User: What sits in the middle of this binding site?

Reply: A serine at the start of a helix, just after a glycine, where both its hydroxyl and its backbone are available for hydrogen bonding. The target is an anti-sigma factor antagonist from a Candidatus Aminicenantes bacterium. All the structures and outcomes discussed here are computed, not measured.

User: The target sequence is MNIRVTKDGDKAIVFLNGTIDIPSAENLKQSLHEILEEDLNEMVLDFGEVDSIGSSGIGALLLTHKEYTARNVKFNIVNLNKEITALFKIIKLDKLFKIKT

The starting minibinder is SLIDKIDILAKEAKKSQNYLKSRGVDLPVEEIFLTLAKTDYKLYGNVNLQIVIDTLILIIENKVSEEDYKKVKKAIYKALNEVQ

Each variant is compared with the running best, initially this design. What happens with L36T and T39L? In binder helix 2, Leu36 rests on the target's Ser55 and Ile58, while Thr39 hydrogen-bonds to the Ile53 backbone and touches Gly54 and Leu87.

Reply: The modelled interaction is essentially unchanged, so the starting design stays. Thr36 keeps only the target's Ser55. Leu39 gives up the hydrogen bond but packs against Gly54, Ile58 and Leu87, so its added hydrophobic contact may offset the losses.

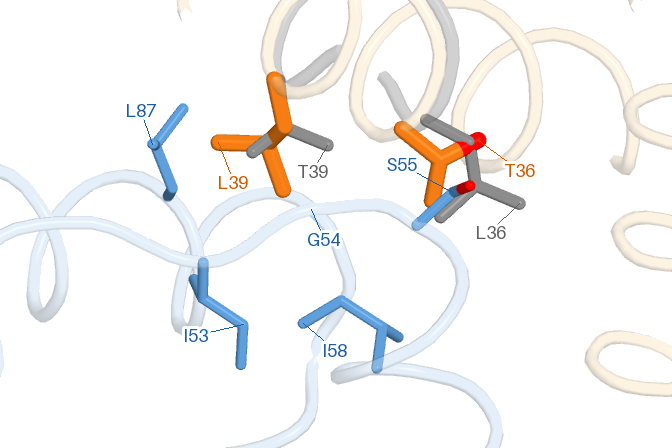
T39L and L36T near the target's Ile53, Ser55, Ile58 and Leu87, with old side chains gray, new ones orange and target residues blue. Here and below, any dashes link polar atoms that lie close in one sampled model; a bond that most other predictions lack is treated as absent in the text.

User: How about R23I with D40Q? Arg23, in binder helix 1, leans on the target's Leu96. Asp40, in helix 2, sits against the target's Ser55 and hydrogen-bonds to its side chain and backbone.

Reply: This variant underperforms badly in silico and is dropped. No reliable binding arrangement emerges. Glutamine is longer than aspartate and uncharged, so it may miss the serine's hydrogen bonds, though R23I could also contribute.

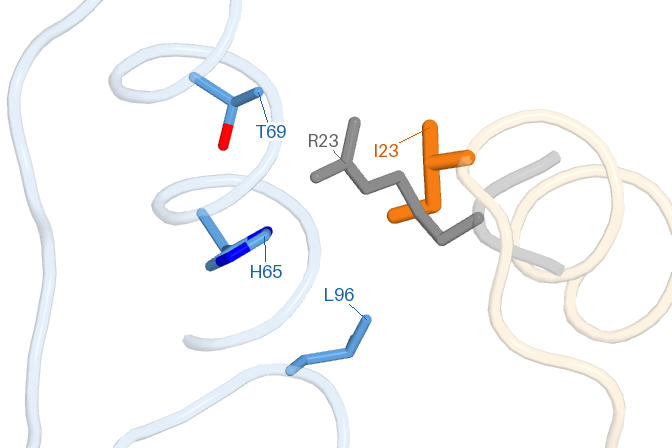
R23I overlaid on the earlier pose, near the target's His65, Thr69 and Leu96.

User: And D40Y with Y44R? Besides Asp40 on the target's Ser55, this replaces Tyr44, which lies one helical turn along and packs against the target's Asp21.

Reply: The modelled interaction gets far weaker, and neither substitution is kept. The binder's placement becomes uncertain. Arginine might seem a natural partner for Asp21, but any benefit is apparently outweighed by losing a flat ring and putting a bulky one where the small carboxylate sat.

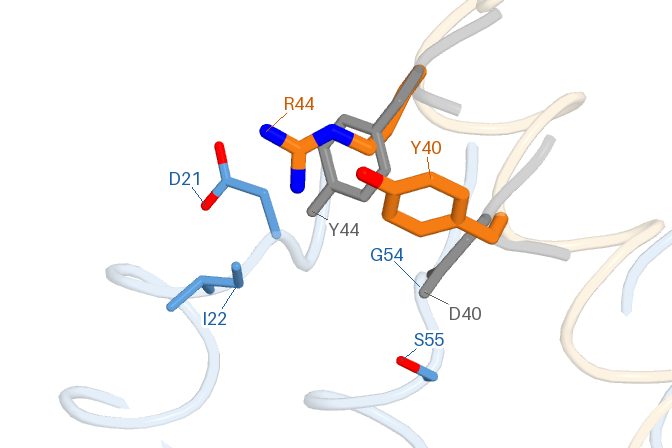
D40Y and Y44R overlaid on the earlier pose, beside the target's Asp21, Ile22, Gly54 and Ser55.

User: What about T35V and Y44D? In binder helix 2, Thr35 touches the target's Ile91 and Tyr44 covers its Asp21.

Reply: The pair underperforms by a wide margin in silico and is discarded, with no dependable pose to inspect. Valine is close to threonine in shape, so I suspect Y44D more: it removes the ring and brings a negative charge toward the target's Asp21.

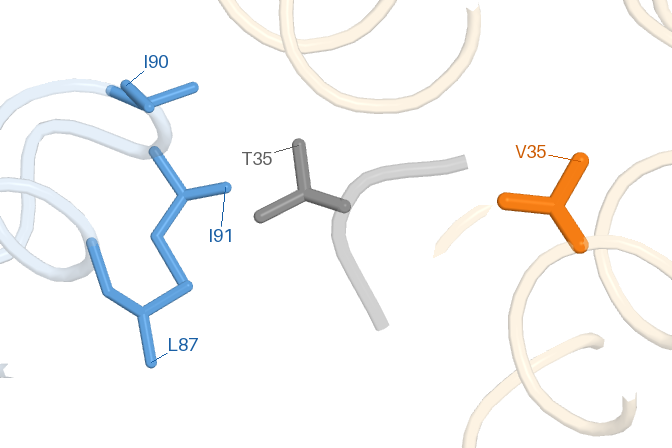
T35V overlaid on the earlier pose, near the target's Leu87, Ile90 and Ile91.

User: Suppose L36T is paired with Y44R, replacing the leucine on the target's Ser55 and Ile58 and the tyrosine on its Asp21?

Reply: A much weaker modelled interaction results, so the starting design remains. The prediction settles on no trustworthy complex. L36T is tolerated alongside T39L, which points toward Y44R, although Leu39 may have been compensating there.

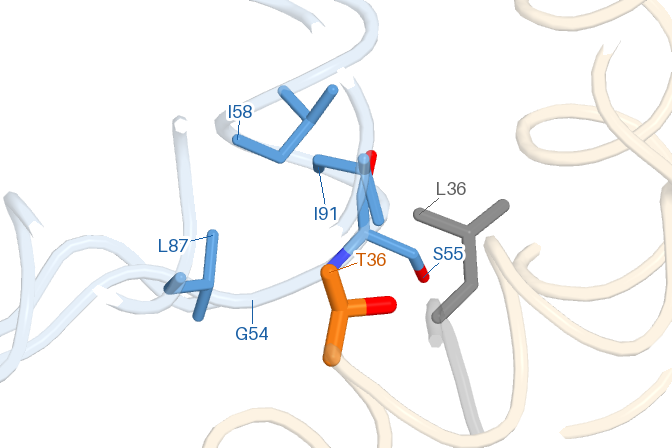
L36T with the target's Ser55, Ile58, Leu87 and Ile91.

User: What do T39V and N81D do? Thr39 bonds to the target's Ile53 backbone and touches Gly54 and Leu87. Asn81, in binder helix 4, has no lasting target contact.

Reply: This variant outperforms the starting design in silico and becomes the running best, carrying both substitutions forward. Val39 packs against the target's Gly54, Ser55 and Leu87, while Asp81 stays off the interface. Swapping a hydroxyl for a methyl plausibly suits this partly hydrophobic spot, though the two substitutions are not tested separately.

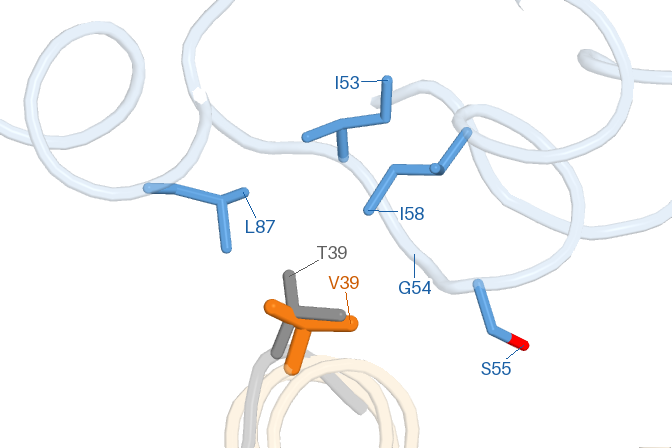
T39V among the target's Ile53, Gly54, Ser55, Ile58 and Leu87.

User: How do T35D and D40S fare? Thr35 lies against the target's Ile91, and Asp40 is hydrogen-bonded to its Ser55.

Reply: The modelled interaction weakens sharply, and the variant is set aside. The binder adopts a different pose, with Asp35 against the target's Ile90 and Ser40 only grazing Ser55. Serine is probably too short to replace the carboxylate, and a charge likely sits poorly among isoleucines.

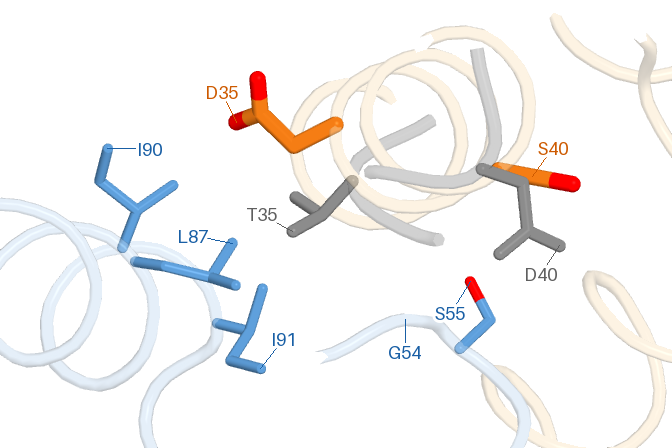
T35D and D40S near the target's Ser55, Leu87, Ile90 and Ile91.

User: And D26H with D40E? Asp26 is in a binder loop without a steady target contact, while Asp40 holds the target's Ser55.

Reply: In silico this underperforms the running best severely, so it is not kept. No convincing pose is found. Glutamate preserves the charge but adds a methylene, which suggests that the serine's hydrogen bonds need aspartate's exact reach. An effect of His26 cannot be excluded.

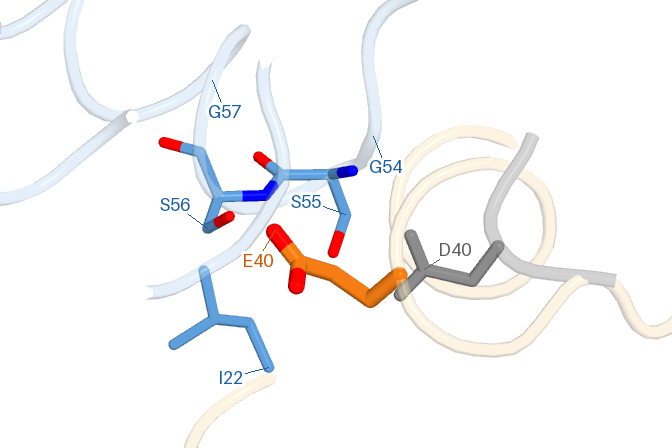
D40E overlaid on the earlier pose, by the target's Ile22, Gly54, Ser55 and Ser56.

User: What about Y19E with Y44W? In the running best, Tyr19 of helix 1 packs on the target's His65, Lys66 and Leu96, bonding to His65 and the Lys66 backbone. Tyr44 covers the target's Asp21 and Ile22 and bonds to the Ile22 backbone.

Reply: The modelled interaction gets much weaker, and both tyrosines stay. The variant cannot be placed with confidence. Glutamate lacks a ring for packing, and tryptophan lacks tyrosine's hydroxyl, so either could be responsible.

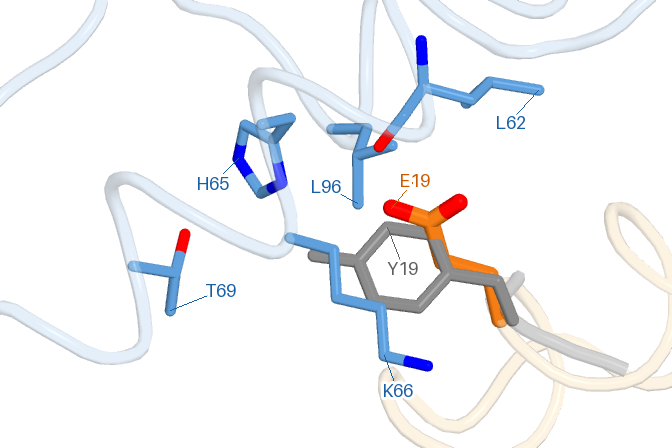
Y19E overlaid on the earlier pose, near the target's Leu62, His65, Lys66 and Leu96.

User: And if Y19E comes with V39Y? Tyr19 lies on the target's His65, Lys66 and Leu96, and Val39 on its Gly54, Ser55 and Leu87.

Reply: That combination falls away too, underperforming heavily in silico with no credible pose. A tyrosine may overfill a space that accepts threonine, valine or leucine, but losing Tyr19 could explain the result by itself.

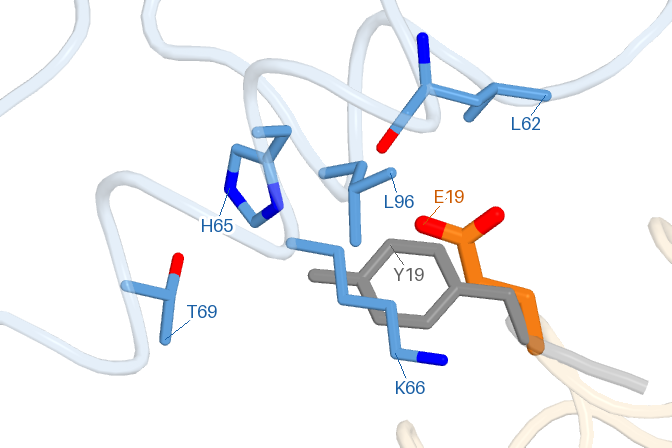
Y19E superimposed on the earlier pose, with the target's His65, Lys66, Thr69 and Leu96.

User: What happens with L27Y and E31M? Leu27, in a binder loop, rests on the target's Ile91 and Lys92. Glu31, in helix 2, just brushes the target's Ile90.

Reply: The running best holds, because the modelled interaction becomes far weaker. The binder's position is unresolved. Perhaps the loop has no room for a large aromatic ring against Ile91 and Lys92, though Met31 may share the blame.

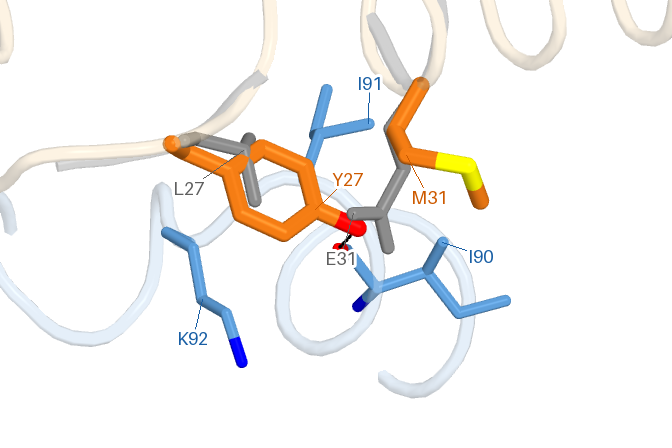
L27Y and E31M beside the target's Ile90, Ile91 and Lys92.

User: How about S65G and Y69F? Ser65 is in a binder loop and Tyr69 in helix 4, and neither steadily touches the target.

Reply: The variant performs about level in silico and is not adopted. Gly65 and Phe69 also stay clear of the target, which probably explains the lack of effect.

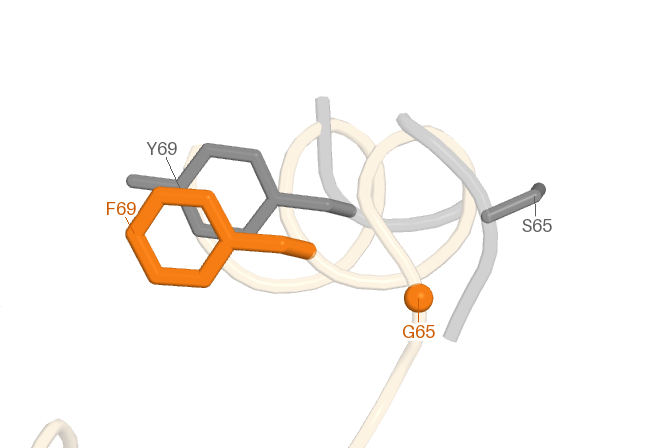
S65G and Y69F, with the old binder overlaid on the new pose and no target residue near enough to draw.

User: And Y19Q with E31F? Tyr19 engages the target's His65, Lys66 and Leu96, whereas Glu31 hardly reaches its Ile90.

Reply: This one underperforms in silico and is left behind. The binder docks differently, with Gln19 skimming the target's Ile90 and Phe31 on its Leu62. Losing the tyrosine while adding an exposed hydrophobic ring may favor this other arrangement.

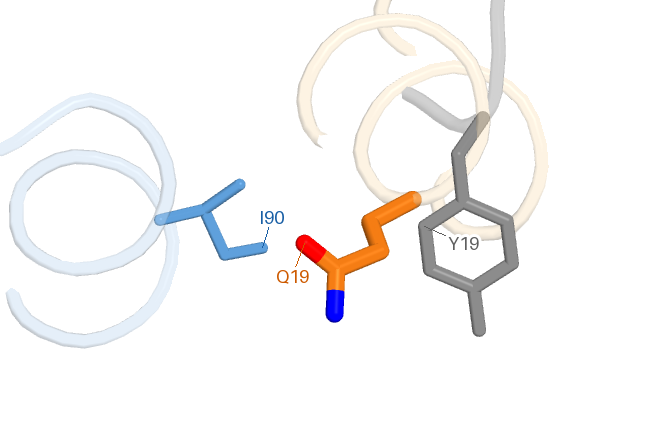
Y19Q near the target's Ile90, with the old binder overlaid on the new pose.

User: What do L27P and I51N do? Leu27 packs on the target's Ile91 and Lys92, and Ile51, in binder helix 3, has no regular target contact.

Reply: The modelled interaction gets far stronger, making this the running best with both substitutions retained. Pro27 keeps the contacts with Ile91 and Lys92, and Asn51 hydrogen-bonds to the target's Ser56. The pose shifts: binder Thr55 now bonds to the target's Ser55 backbone and packs against Ser55 and Ile58, while binder Tyr19 leaves His65 and Lys66. Proline may stiffen the loop as asparagine draws helix 3 in, but their shares cannot be separated.

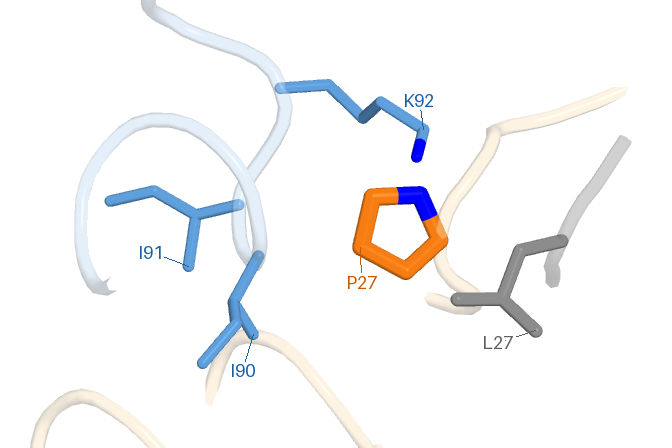
L27P by the target's Ile90, Ile91 and Lys92, with the old binder overlaid on the new pose.

User: From there, what about L43F and N62Y? Leu43, in helix 2, touches the target's Thr19. Asn62, in helix 3, makes only glancing contact with its Leu62 and Leu96.

Reply: There is no appreciable change in the modelled interaction, and neither is kept. Phe43 spreads over the target's Thr19, Ile20, Asp21, Ile53 and Gly54. Tyr62 packs on Leu62, His65 and Leu96, bonding to His65 and the Leu62 and Lys66 backbones. Binder Val39 loses Gly54, but the contacts do not really explain why so much added surface gains nothing.

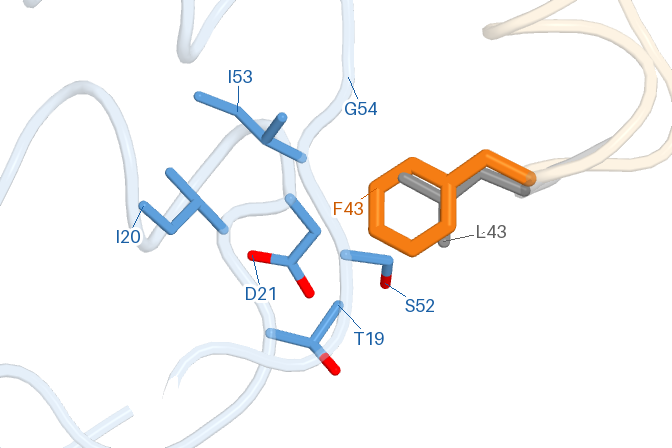
L43F against the target's Thr19, Ile20, Asp21, Ile53 and Gly54.

User: And K63F with A79K? Lys63, in helix 3, hydrogen-bonds to the target's Lys92 backbone. Ala79, in helix 4, has no steady target contact.

Reply: In silico the variant roughly ties with the running best, which stays. Phe63 packs against Lys92, and Lys79 remains off the interface. Binder Leu43 also picks up the target's Asp21, and binder Ile59 its Leu62. The added packing may make up for the missing hydrogen bond.

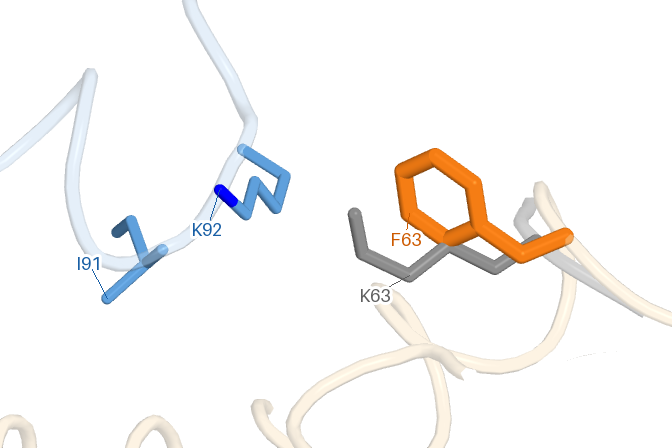
K63F next to the target's Ile91 and Lys92.

User: How do L43I and T55Y fare? Leu43 touches the target's Thr19. Binder Thr55, in helix 3, bonds to the target's Ser55 backbone and packs on Ser55, Ile58 and Gly59.

Reply: The modelled interaction gets weaker, so the pair is dropped. Ile43 still touches Thr19. Tyr55 lies on the target's Ser55, Ser56 and Gly59 without the hydrogen bond. Binder Ile59 gains the target's Leu62, but Asn51 loses its bond to Ser56 and binder Leu58 loses Gly59. The ring probably holds that part of helix 3 away from the target.

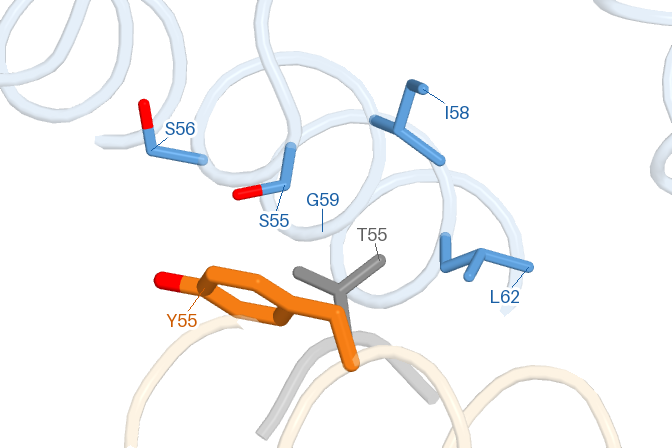
T55Y near the target's Ser55, Ser56, Ile58, Gly59 and Leu62.

User: What about L43F with T55N, replacing the same leucine on the target's Thr19 and the threonine on its Ser55, Ile58 and Gly59?

Reply: It underperforms the running best in silico and is not retained. Phe43 covers the target's Thr19 to Asp21 and Ser52 to Gly54. Asn55 keeps the backbone bond but packs on Leu62 instead, which binder Ile59 also reaches. Binder Val39, Asp40 and Tyr44 lose packing on Gly54, Ser55 and Asp21, respectively. Since L43F is tolerated alongside N62Y, losing threonine's compact fit is the likelier cause.

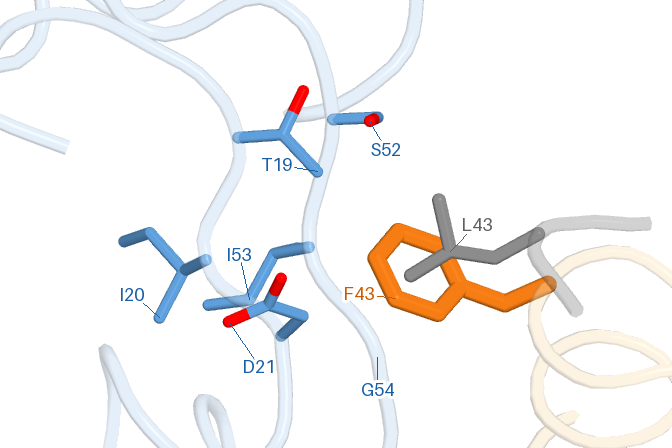
L43F with the target's Thr19, Ile20, Asp21, Ser52, Ile53 and Gly54.

User: And I32W with K63D? Ile32, in helix 2, only grazes the target's Ile91, and Lys63 bonds to its Lys92 backbone.

Reply: The modelled interaction stays about the same, so neither is carried forward. Trp32 bonds to the target's Ile90 backbone and packs on Ile91 and Lys92, while Asp63 forms a salt bridge with Lys92. However, binder Thr35 loses Ile91, binder Ile59 loses Leu93, and Asn51 touches Ser56 without bonding to it. The gains and losses seem to cancel.

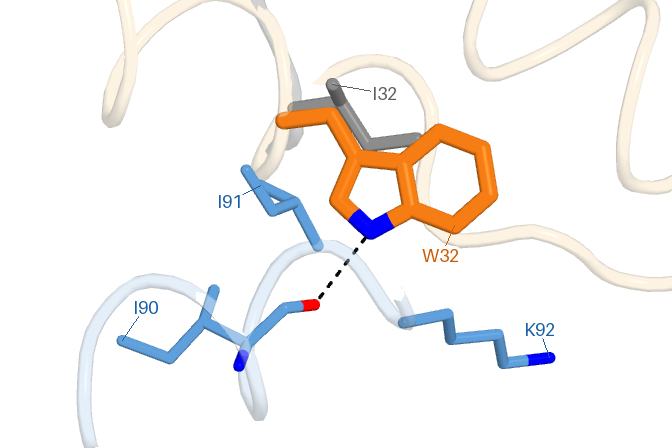
I32W beside the target's Ile90, Ile91 and Lys92.

User: Which design comes out best overall?

Reply: The one carrying L27P, T39V, I51N and N81D. It far outperforms the start in silico, and its interface is predicted with confidence. Its sequence is SLIDKIDILAKEAKKSQNYLKSRGVDPPVEEIFLTLAKVDYKLYGNVNLQNVIDTLILIIENKVSEEDYKKVKKAIYKALDEVQ

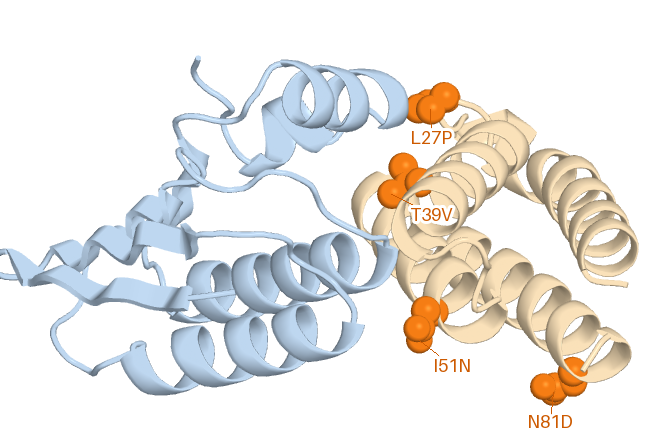
The final complex, with the target pale blue, the binder pale orange and side chains that differ from the start as orange spheres.

User: So what does this target want from a binder?

Reply: The predictions favor small, closely fitting polar side chains around the target's Ser55 and Ser56: binder Asp40 and Thr55 on the former, Asn51 on the latter. They also favor Tyr44 over the target's Asp21 and Ile22, a modest aliphatic residue such as Val39 against Gly54 and Leu87, and a compact Pro27 on Ile91 and Lys92. Binder Leu58 and Ile59 add hydrophobic packing around the target's Leu62, Leu63 and Leu93, and binder Glu61 pairs with its Lys66.

They disfavor replacing binder Asp40, Tyr44 or Thr55, and probably large rings at 27 or 39. Tyr19 seems to matter in the earlier pose, but is not among the main final contacts. Variants with larger groups at binder positions 32, 43, 62 or 63 add contacts without predicted benefit. Because every substitution comes paired with another, each preference for a single position remains an inference.